# Notes on Binding a Viral Head Protein

## The surface being covered

The binder covers a patch of exposed strands on its target, with loops around the edge. The patch mixes greasy and aromatic side chains with acidic ones, so a binder has to satisfy both. The target is a protein from a tailed virus, catalogued as "portal protein, 15 protein, head protein", and the chain used here may be only one domain of it. The binder is a minibinder of 68 residues.

Target sequence: MQGDKIAGFTTAMMQDALCDELRNLFAGRVFNGQGGLKALKVFRQNLPIDTGLDEDADTDAAASPYIVVLLEGGKIYNPQDAKVVSATLTVCCYDEGNERDGFRDVQNILEAIEQHFCVKPFFGGAFTVLKGHEHYFEDALQMDDTWPYYFGAVSFDVTVPVPTSESTFDELI

Starting binder sequence: GRLIKYVAFVRRGGRLYAYDLDAENPREALEKVLRDEDDSIVLINAETGKIVLVASAEEARRYIDVLR

Co-folded model of the target and the binder:
């Protein structure tokens, strides 16, 4: 049991751990991208600003394929238990292929995420993907074709351990 | 003017929705997609893959209202 600093877990630590779990899940896997097959990039909260280093270049293709891990507000249902934070993972793939098959990479990425956490909901040594209200995951795929970019998203809830409610253990004798 | 393709992912009532829409700018895109009951939105320029806005629905409504 490595619980010396259990009270120190934060939503930010969970976000970082989730990003690392996703990087590990997709390590060594490649997907379509500009100029050939590319590794999947995982960003927290938003895309990096310096993807537009050249003012005139629309180099956002260099950021794809990506997952952006967005955390939304959280809820504490029981102060002795964990905070529940909603996460939305936005996936973007880039595929210049004339067959317009880039949606398959998006579908495969979303499915891999869902299947992974169905089997291994505990990650980062402290955090757990929970079944939400009625669903474990909610995913959404676009209906239109937006060649050469393709998009999808998945949402789920994650626990972040919180300290027990602080009670005064002032020395009672 | 020129219409830009957007994709929006919207959380509403514990569900996640995708919308495809055309608009001249992000403000117009938000006006077309945002509903009173929404919780949050991710708005993406589908022509560039760039995330334009990530906001609670309240913040997105303020964004629509602020610029004149």
């Amino acid at each position: 049991m490595q619980g010396d600093k259990i009270a120190g877990f934060t939503t930010a630590m969970m976000q970082d751990a989730l990003c690392d779990e996703l990087r590990n899940l997709f390590a060594g896997r490649v997907f379509n991208g500009q100029g050939g097959l590319k590794a999947l990039k995982v960003f927290r909260q938003n895309l990096p600003i310096d993807t537009g280093l050249d003012e005139d270049a629309d180099t956002d293709a260099a950021a794809s394929p990506y997952i952006v891990v967005l955390l939304e507000g959280g809820k504490i249902y029981n102060p002795q238990d964990a905070k529940v934070v909603s996460a939305t993972l936005t996936v973007c793939c880039y595929d210049e292929g004339n067959e317009r098959d880039g949606f398959r990479d998006v579908q495969n990425i979303l499915e891999a995420i869902e299947q992974h956490f169905c089997v291994k909901p505990f990650f980062g040594g402290a955090f757990t993907v929970l079944k939400g209200h009625e669903h474990y995951f909610e995913d959404a795929l676009q209906m239109d074709d937006t060649w050469p970019y393709y998009f999808g998203a998945v949402s789920f809830d994650v626990t972040v351990p919180v300290p027990t409610s602080e009670s005064t253990f002032d020395e009672l004798i | 003017g020129r219409l830009i393709k957007y994709v929006a992912f919207v959380r509403r009532g514990g569900r996640l929705y995708a919308y495809d829409l055309d608009a001249e700018n992000p403000r117009e895109a938000l006006e077309k997609v945002l509903r009173d009951e929404d919780d949050s939105i991710v708005l993406i320029n589908a022509e560039t893959g760039k995330i334009v806005l990530v906001a609670s629905a309240e913040e997105a409504r303020r964004y629509i209202d602020v610029l004149r």

On the target, V68, L70, T88, T90, A140 and F151 lie on strands, with the acidic E72, E138 and D144 among or beside them. L47 and I49 sit in a loop at one edge. The starting binder lays F9 over T90, A140 and F151, pairs R11 with E72 and R15 with E138, and rests I51 on L47, Y66 and V68.

Nobody has measured binding here: both the structures and the effects described come from a structure prediction model. Each variant is compared with the parent, meaning the best design so far.

## Strand 4 beside L70

V54 is on the binder's strand 4, where its side chain lies against the target's L70. The first variant carries V54A, which trims that side chain to a single methyl group. As far as binding the target goes, V54A is predicted to be beneficial. A54 still touches L70, so the listed contacts don't explain the gain; a smaller side chain may simply fit better here. A54 is carried forward into the new parent.

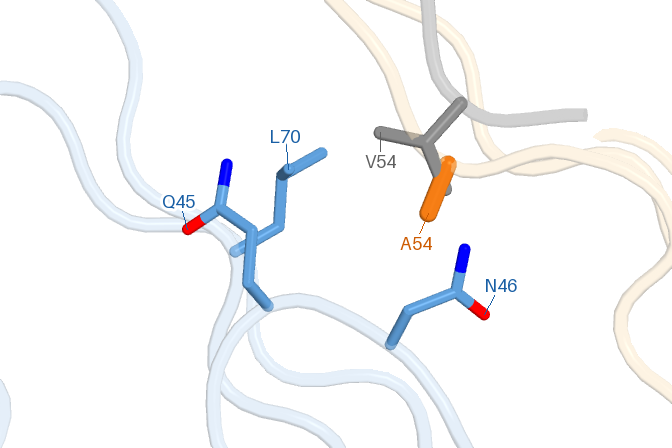
V54A beside the target's Q45, N46 and L70, with the old side chain in gray, the new one in orange and the target's residues in blue. In every panel, a dashed line is a polar contact in that particular model; the text counts only contacts that most of the models share.

The next mutation, A54M, goes the other way at the same position, putting a long, flexible side chain where the small alanine meets L70. The predicted interaction between the target and the A54M variant suffers. M54 reaches more of the target, touching Q45, N46 and V68 as well as L70, so extra contact doesn't guarantee a better design. Its bulk is a plausible cost. The parent keeps A54.

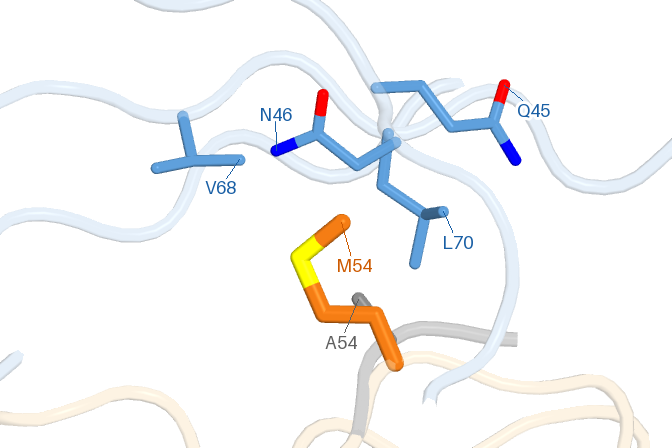
A54M beside the target's Q45, N46, V68 and L70.

## The middle strands and their arginines

Two mutations come together here. R15L is on strand 2, where the parent's arginine lies along the target's E138. V42F is on strand 3, where the valine sits against the target's T90. Carrying R15L and V42F, the binder is expected to be weaker than the parent. F42 spreads over V68, L70, T88 and T90, while L15 makes only slight contact with H135 and E138. Leucine has no positive charge to offer E138, which may contribute, but the pair can't be separated. Neither mutation is kept.

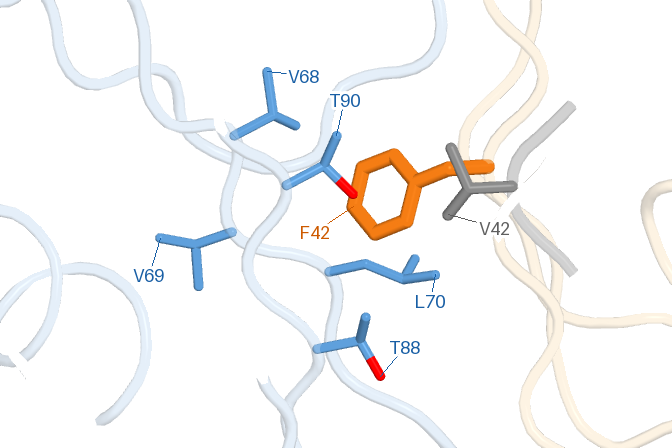
V42F beside the target's V68, V69, L70, T88 and T90.

R11 is on strand 1, where it forms a salt bridge with the target's E72 and hydrogen-bonds to S86. E47, in a binder loop, just grazes the target's Y149. The next variant carries R11Q and E47A. As far as binding the target goes, the pair is predicted to be detrimental. Q11 hydrogen-bonds to T88 instead, and A47 touches Y149 as lightly as before. Glutamine is polar but uncharged, so the lost salt bridge is the likelier problem, though E47A isn't tested alone. The parent stays as it was.

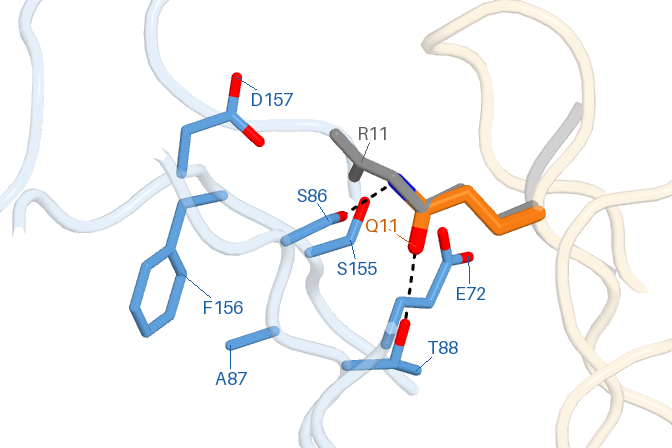
R11Q beside the target's E72, S86, A87, T88, S155, F156 and D157.

## The D144 corner and the loop at position 51

D20, on strand 2, hydrogen-bonds through its side chain to the backbone of the target's M143 and D144, but it also holds a negative charge close to D144's own. I51, in a loop, rests on L47, Y66 and V68. The variant combines D20T and I51P. The predicted interaction between the target and the D20T, I51P variant benefits. T20 hydrogen-bonds to Q142 and D144, and P51 settles on I49, Y66 and V68. Removing a like charge beside D144 probably helps, but the result belongs to the pair. Both T20 and P51 are carried forward.

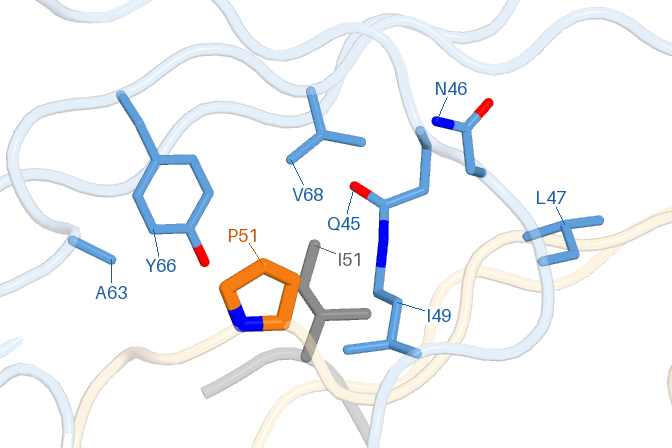
I51P beside the target's Q45, N46, L47, I49, A63, Y66 and V68.

## The core around E138 and F151

L16, on strand 2, covers a run of target residues from E138 to A140, along with A153 and V154. D39, on strand 3, sits near the target's E72, another negative charge. The variant carries L16F and D39E. Carrying both, the binder is expected to be far weaker than the parent. F16 keeps much of the same footprint and adds T88, but loses V154. E39 leaves the like charge near E72 in place, and R11 no longer lies against E72. The larger ring may fit poorly in a place leucine already fills, though D39E can't be excluded as a cause. L16 and D39 remain.

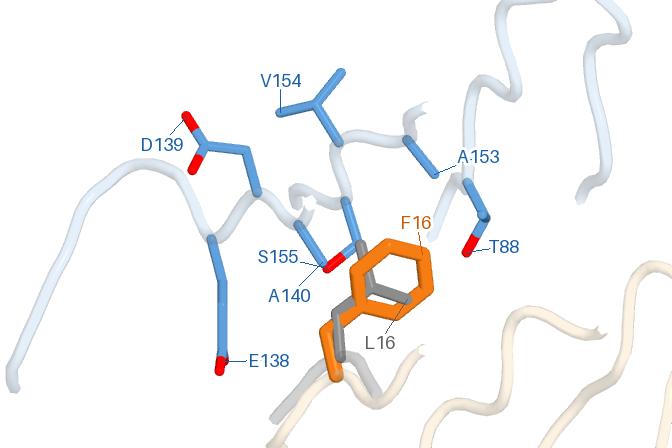
L16F beside the target's T88, E138, D139, A140, A153, V154 and S155.

F9, on strand 1, is the binder's central aromatic, lying over the target's T90, A140, F151, G152 and A153. The next variant changes it by F9Y, along with T20N, at the residue bonded to Q142 and D144, and A55V, on strand 4 against the target's L47. As far as binding the target goes, this trio is predicted to be strongly detrimental. Y9 keeps all of F9's contacts and adds a hydrogen bond to the backbone of G152. N20 still touches D144 but loses both hydrogen bonds, and V55 has only a light hold on L47 and L70. The lost polar contacts at position 20 are one possible reason, but three changes at once leave the cause open. The parent is unchanged.

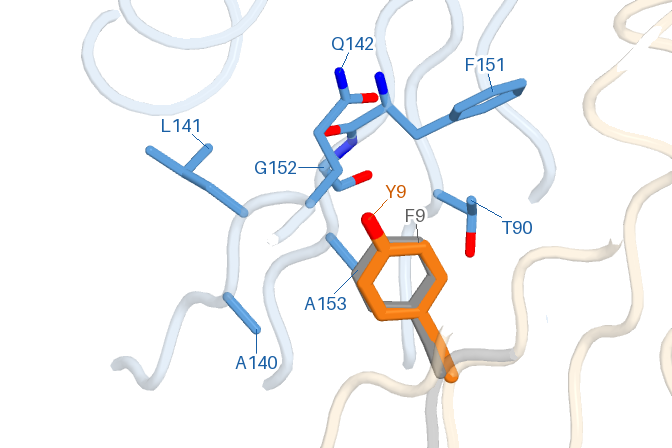
F9Y beside the target's T90, A140, L141, Q142, F151, G152 and A153.

Position 9 changes again in the next variant, which carries F9N, R15E and A46E. In the parent, F9 still covers the F151 patch, R15 lightly touches E138, and A46, in a loop, sits against T146. The predicted interaction between the target and this variant suffers badly. The model finds no dependable placement for it, so there are no new contacts to interpret. The chemistry offers suspects: asparagine is polar where phenylalanine was greasy, and E15 would bring a negative charge towards E138. None of the three is kept.

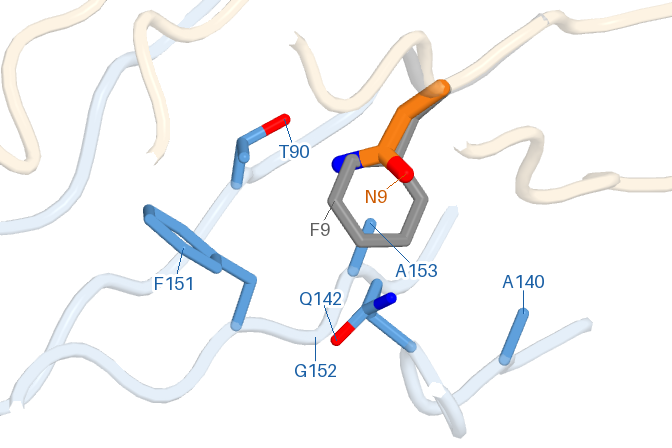
F9N, laid onto the earlier design's pose, beside the target's T90, A140, Q142, F151, G152 and A153.

## From the edge loop to E72

K50 is in a binder loop, where it brushes the target's A63 and Y66. The mutation K50I swaps its charge for a greasy side chain. Carrying K50I, the binder is expected to be no different from the parent. I50 makes similarly slight contact, now with A62 and Y66. A residue that touches so little has little to lose. K50 stays for now.

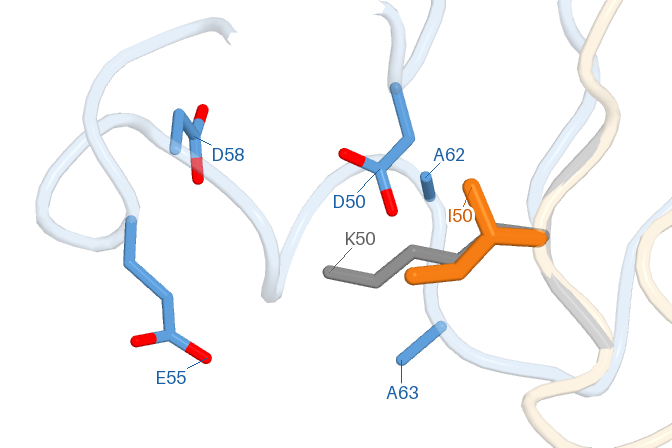
K50I beside the target's D50, E55, D58, A62 and A63.

The next variant returns to R11, whose salt bridge with the target's E72 is intact in the parent. It carries R11F together with G14R, in a loop where the glycine barely meets H135 and E138. As far as binding the target goes, this pair is predicted to be strongly detrimental. F11 moves onto S155 and leaves E72 without its partner, while R14 forms a new salt bridge with D157. That new bridge doesn't make up the difference, and losing the positive charge at E72 is the likelier reason. R11 and G14 remain.

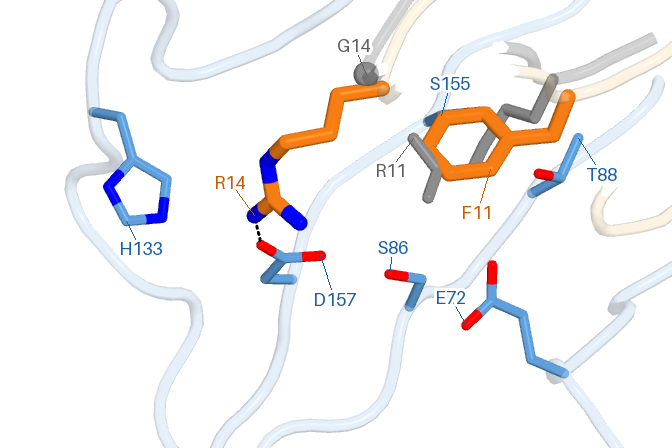
R11F and G14R beside the target's E72, S86, T88, H133, S155 and D157.

## The turn at position 49

G49 is in a binder loop, where its backbone hydrogen-bonds to the target's Y66. One variant carries G49L with two other enlargements: A18F, on strand 2 near L141 and Q142, and I41W, on strand 3 at the margin of L70. The predicted interaction between the target and this variant suffers severely. The model no longer places the binder reliably, so no contact can be blamed. Added bulk is common to all three changes and may be the trouble. The parent is kept.

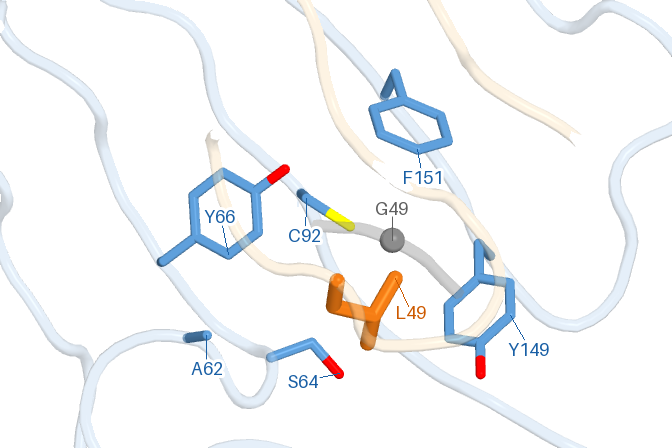
G49L beside the target's A62, S64, Y66, C92, Y149 and F151.

Position 49 also takes part in the next variant, which carries G49P and A54V. The parent's A54 rests on the target's Q45 and L70. Carrying both mutations, the binder is expected to be no different from the parent. P49 keeps the backbone bond to Y66 and gains contact with C92, Y149 and F151, while V54 adds V68. Against that, the backbone of T48 loses its hydrogen bond to Y149, and P51 comes away from V68. Gains and losses may cancel. Neither mutation is carried forward.

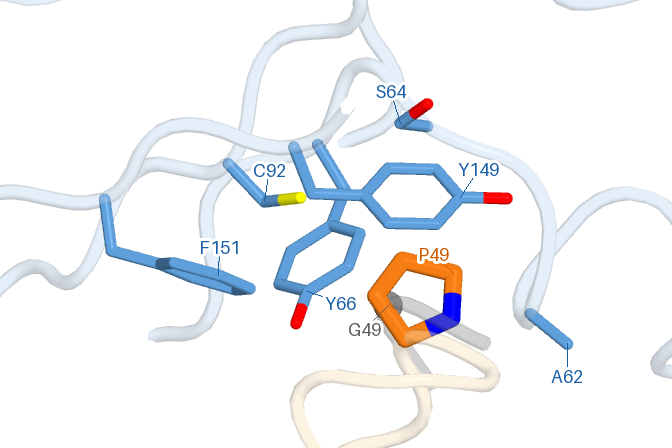
G49P beside the target's A62, S64, Y66, C92, Y149 and F151.

## Strand 3 across the target sheet

S40 hydrogen-bonds to the target's E72, and I44, further along the same strand, lies against F151. The variant carries S40N and I44V. As far as binding the target goes, the pair is predicted to be detrimental. N40 turns to L70 and hydrogen-bonds to T88, giving up E72, and R11 also loses its close contact there. V44 stays on F151 with a smaller side chain. Weaker engagement of E72 is a reasonable suspect, but I44V may share the blame. S40 and I44 remain.

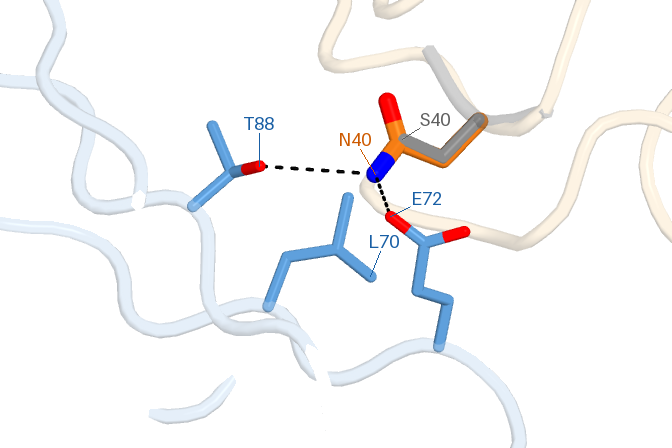
S40N beside the target's L70, E72 and T88.

I41 lies between them on strand 3, only just in reach of the target's L70. The mutation I41V shortens it slightly. The predicted interaction between the target and the I41V variant is unaffected. V41 has the same marginal contact with L70, as expected of two similar greasy side chains at the rim. The parent keeps I41.

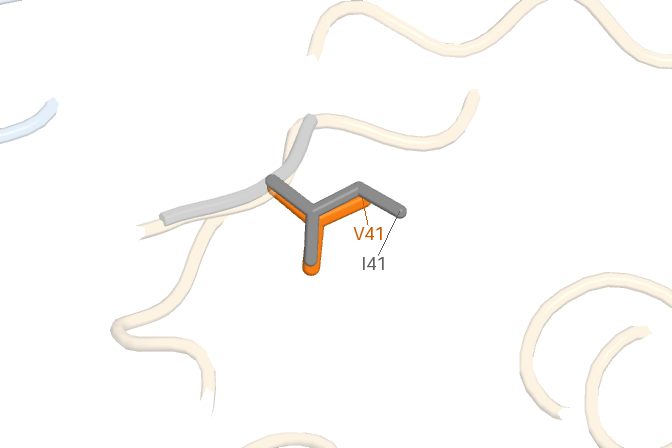
I41V, with no target residue close enough to be drawn.

## The Y66 turn and its neighbours

The next mutation, G49W, acts alone on the glycine whose backbone bonds to the target's Y66. It puts the largest natural side chain where there was none. Carrying G49W, the binder is expected to be far weaker than the parent. The model again fails to settle on a placement, so the contacts can't say why, though sheer size is the obvious suspect. G49 remains.

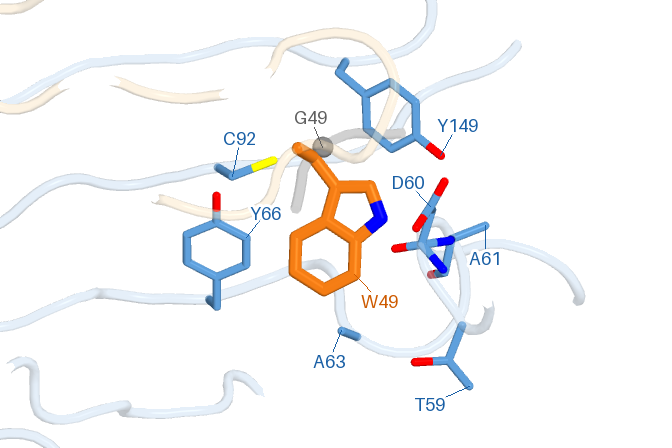
G49W beside the target's T59, D60, A61, A63, Y66, C92 and Y149.

A further variant joins I41V and K50I to a new mutation, V42T. In the parent, V42 touches the target's L70 and T90, while I41 and K50 sit at the margins. As far as binding the target goes, this trio is predicted to be beneficial. T42 keeps T90 but leaves L70, which S40 now touches, and P51 extends to F43 and T51. I41V and K50I each make no difference alone, so the gain may come from V42T or from the combination; no variant settles which. V41, T42 and I50 are all carried forward.

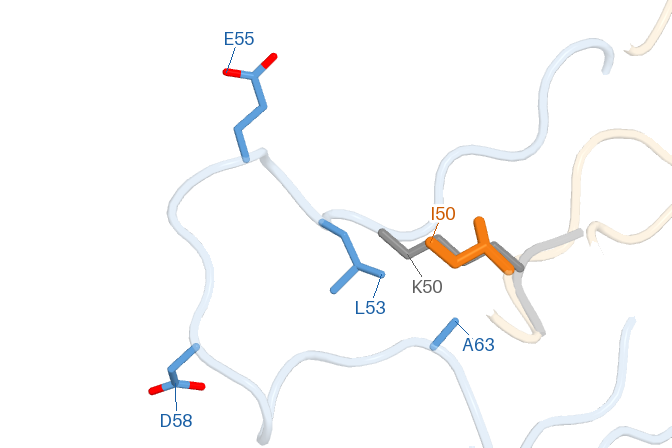
K50I beside the target's L53, E55, D58 and A63.

## The helix behind the sheet

R27 is on the binder's first helix and has no steady contact with the target. The mutation R27K keeps its positive charge. The predicted interaction between the target and the R27K variant is unaffected. K27 also makes no steady contact, which fits the result. The parent keeps R27.

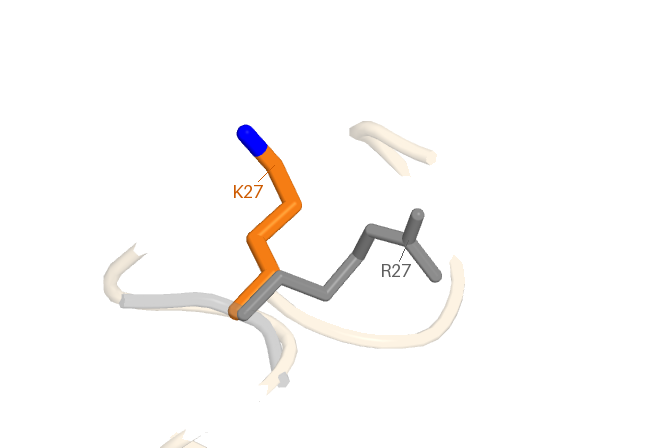
R27K, with no target residue close enough to be drawn.

The best design is therefore the parent carrying V54A, D20T, I51P, I41V, V42T and K50I, and it is predicted to bind far better than the starting binder.

Final binder sequence: GRLIKYVAFVRRGGRLYAYTLDAENPREALEKVLRDEDDSVTLINAETGIPVLAASAEEARRYIDVLR

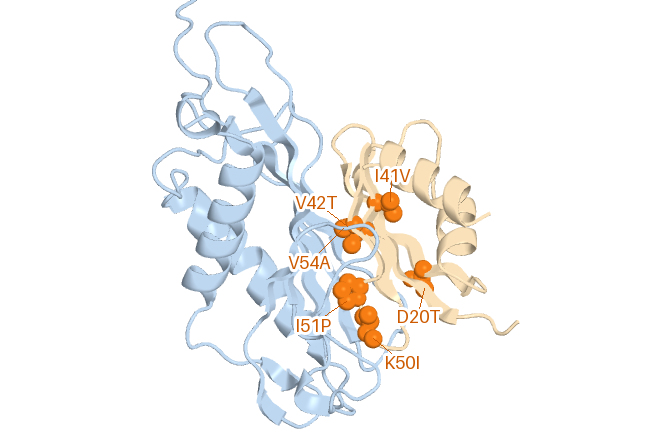
The whole final complex, with the target in pale blue, the binder in pale orange and the side chains that differ from the start shown as orange spheres.

## What this target wants from a binder

The predictions favor a greasy centre flanked by positive charge. At the centre, F9 over the target's F151 patch and L16 beside E138 and A153 are best left alone: every variant that changes either one fares far worse, though always with other mutations aboard. I44 adds to the cover on F151.

Around that centre, the target's acids call for matching partners. R11 should stay an arginine for E72, since both replacements lose ground, and R15 looks similarly suited to E138; neither is tested alone. S40 supports R11 by hydrogen-bonding to E72. Near D144, a small, uncharged, hydrogen-bonding residue such as T20 looks better than an acid.

At the edge, P51 covers I49, Y66 and V68 in the best design, although its benefit can't be separated from that of D20T. Position 54 favors a small side chain: alanine beats valine in the starting design, and methionine loses to alanine. Position 49 should avoid large side chains; tryptophan alone is enough to spoil the prediction, while proline is tolerated alongside A54V. Threonine at 42 belongs to a winning combination, but its own share is unproven. Positions 27, 41 and 50 touch little or nothing and tolerate the conservative or greasy swaps tried there.

The broader lesson is to match charge and size before chasing extra contacts. M54, F42 and Y9 all gain contacts in variants that are predicted to bind worse.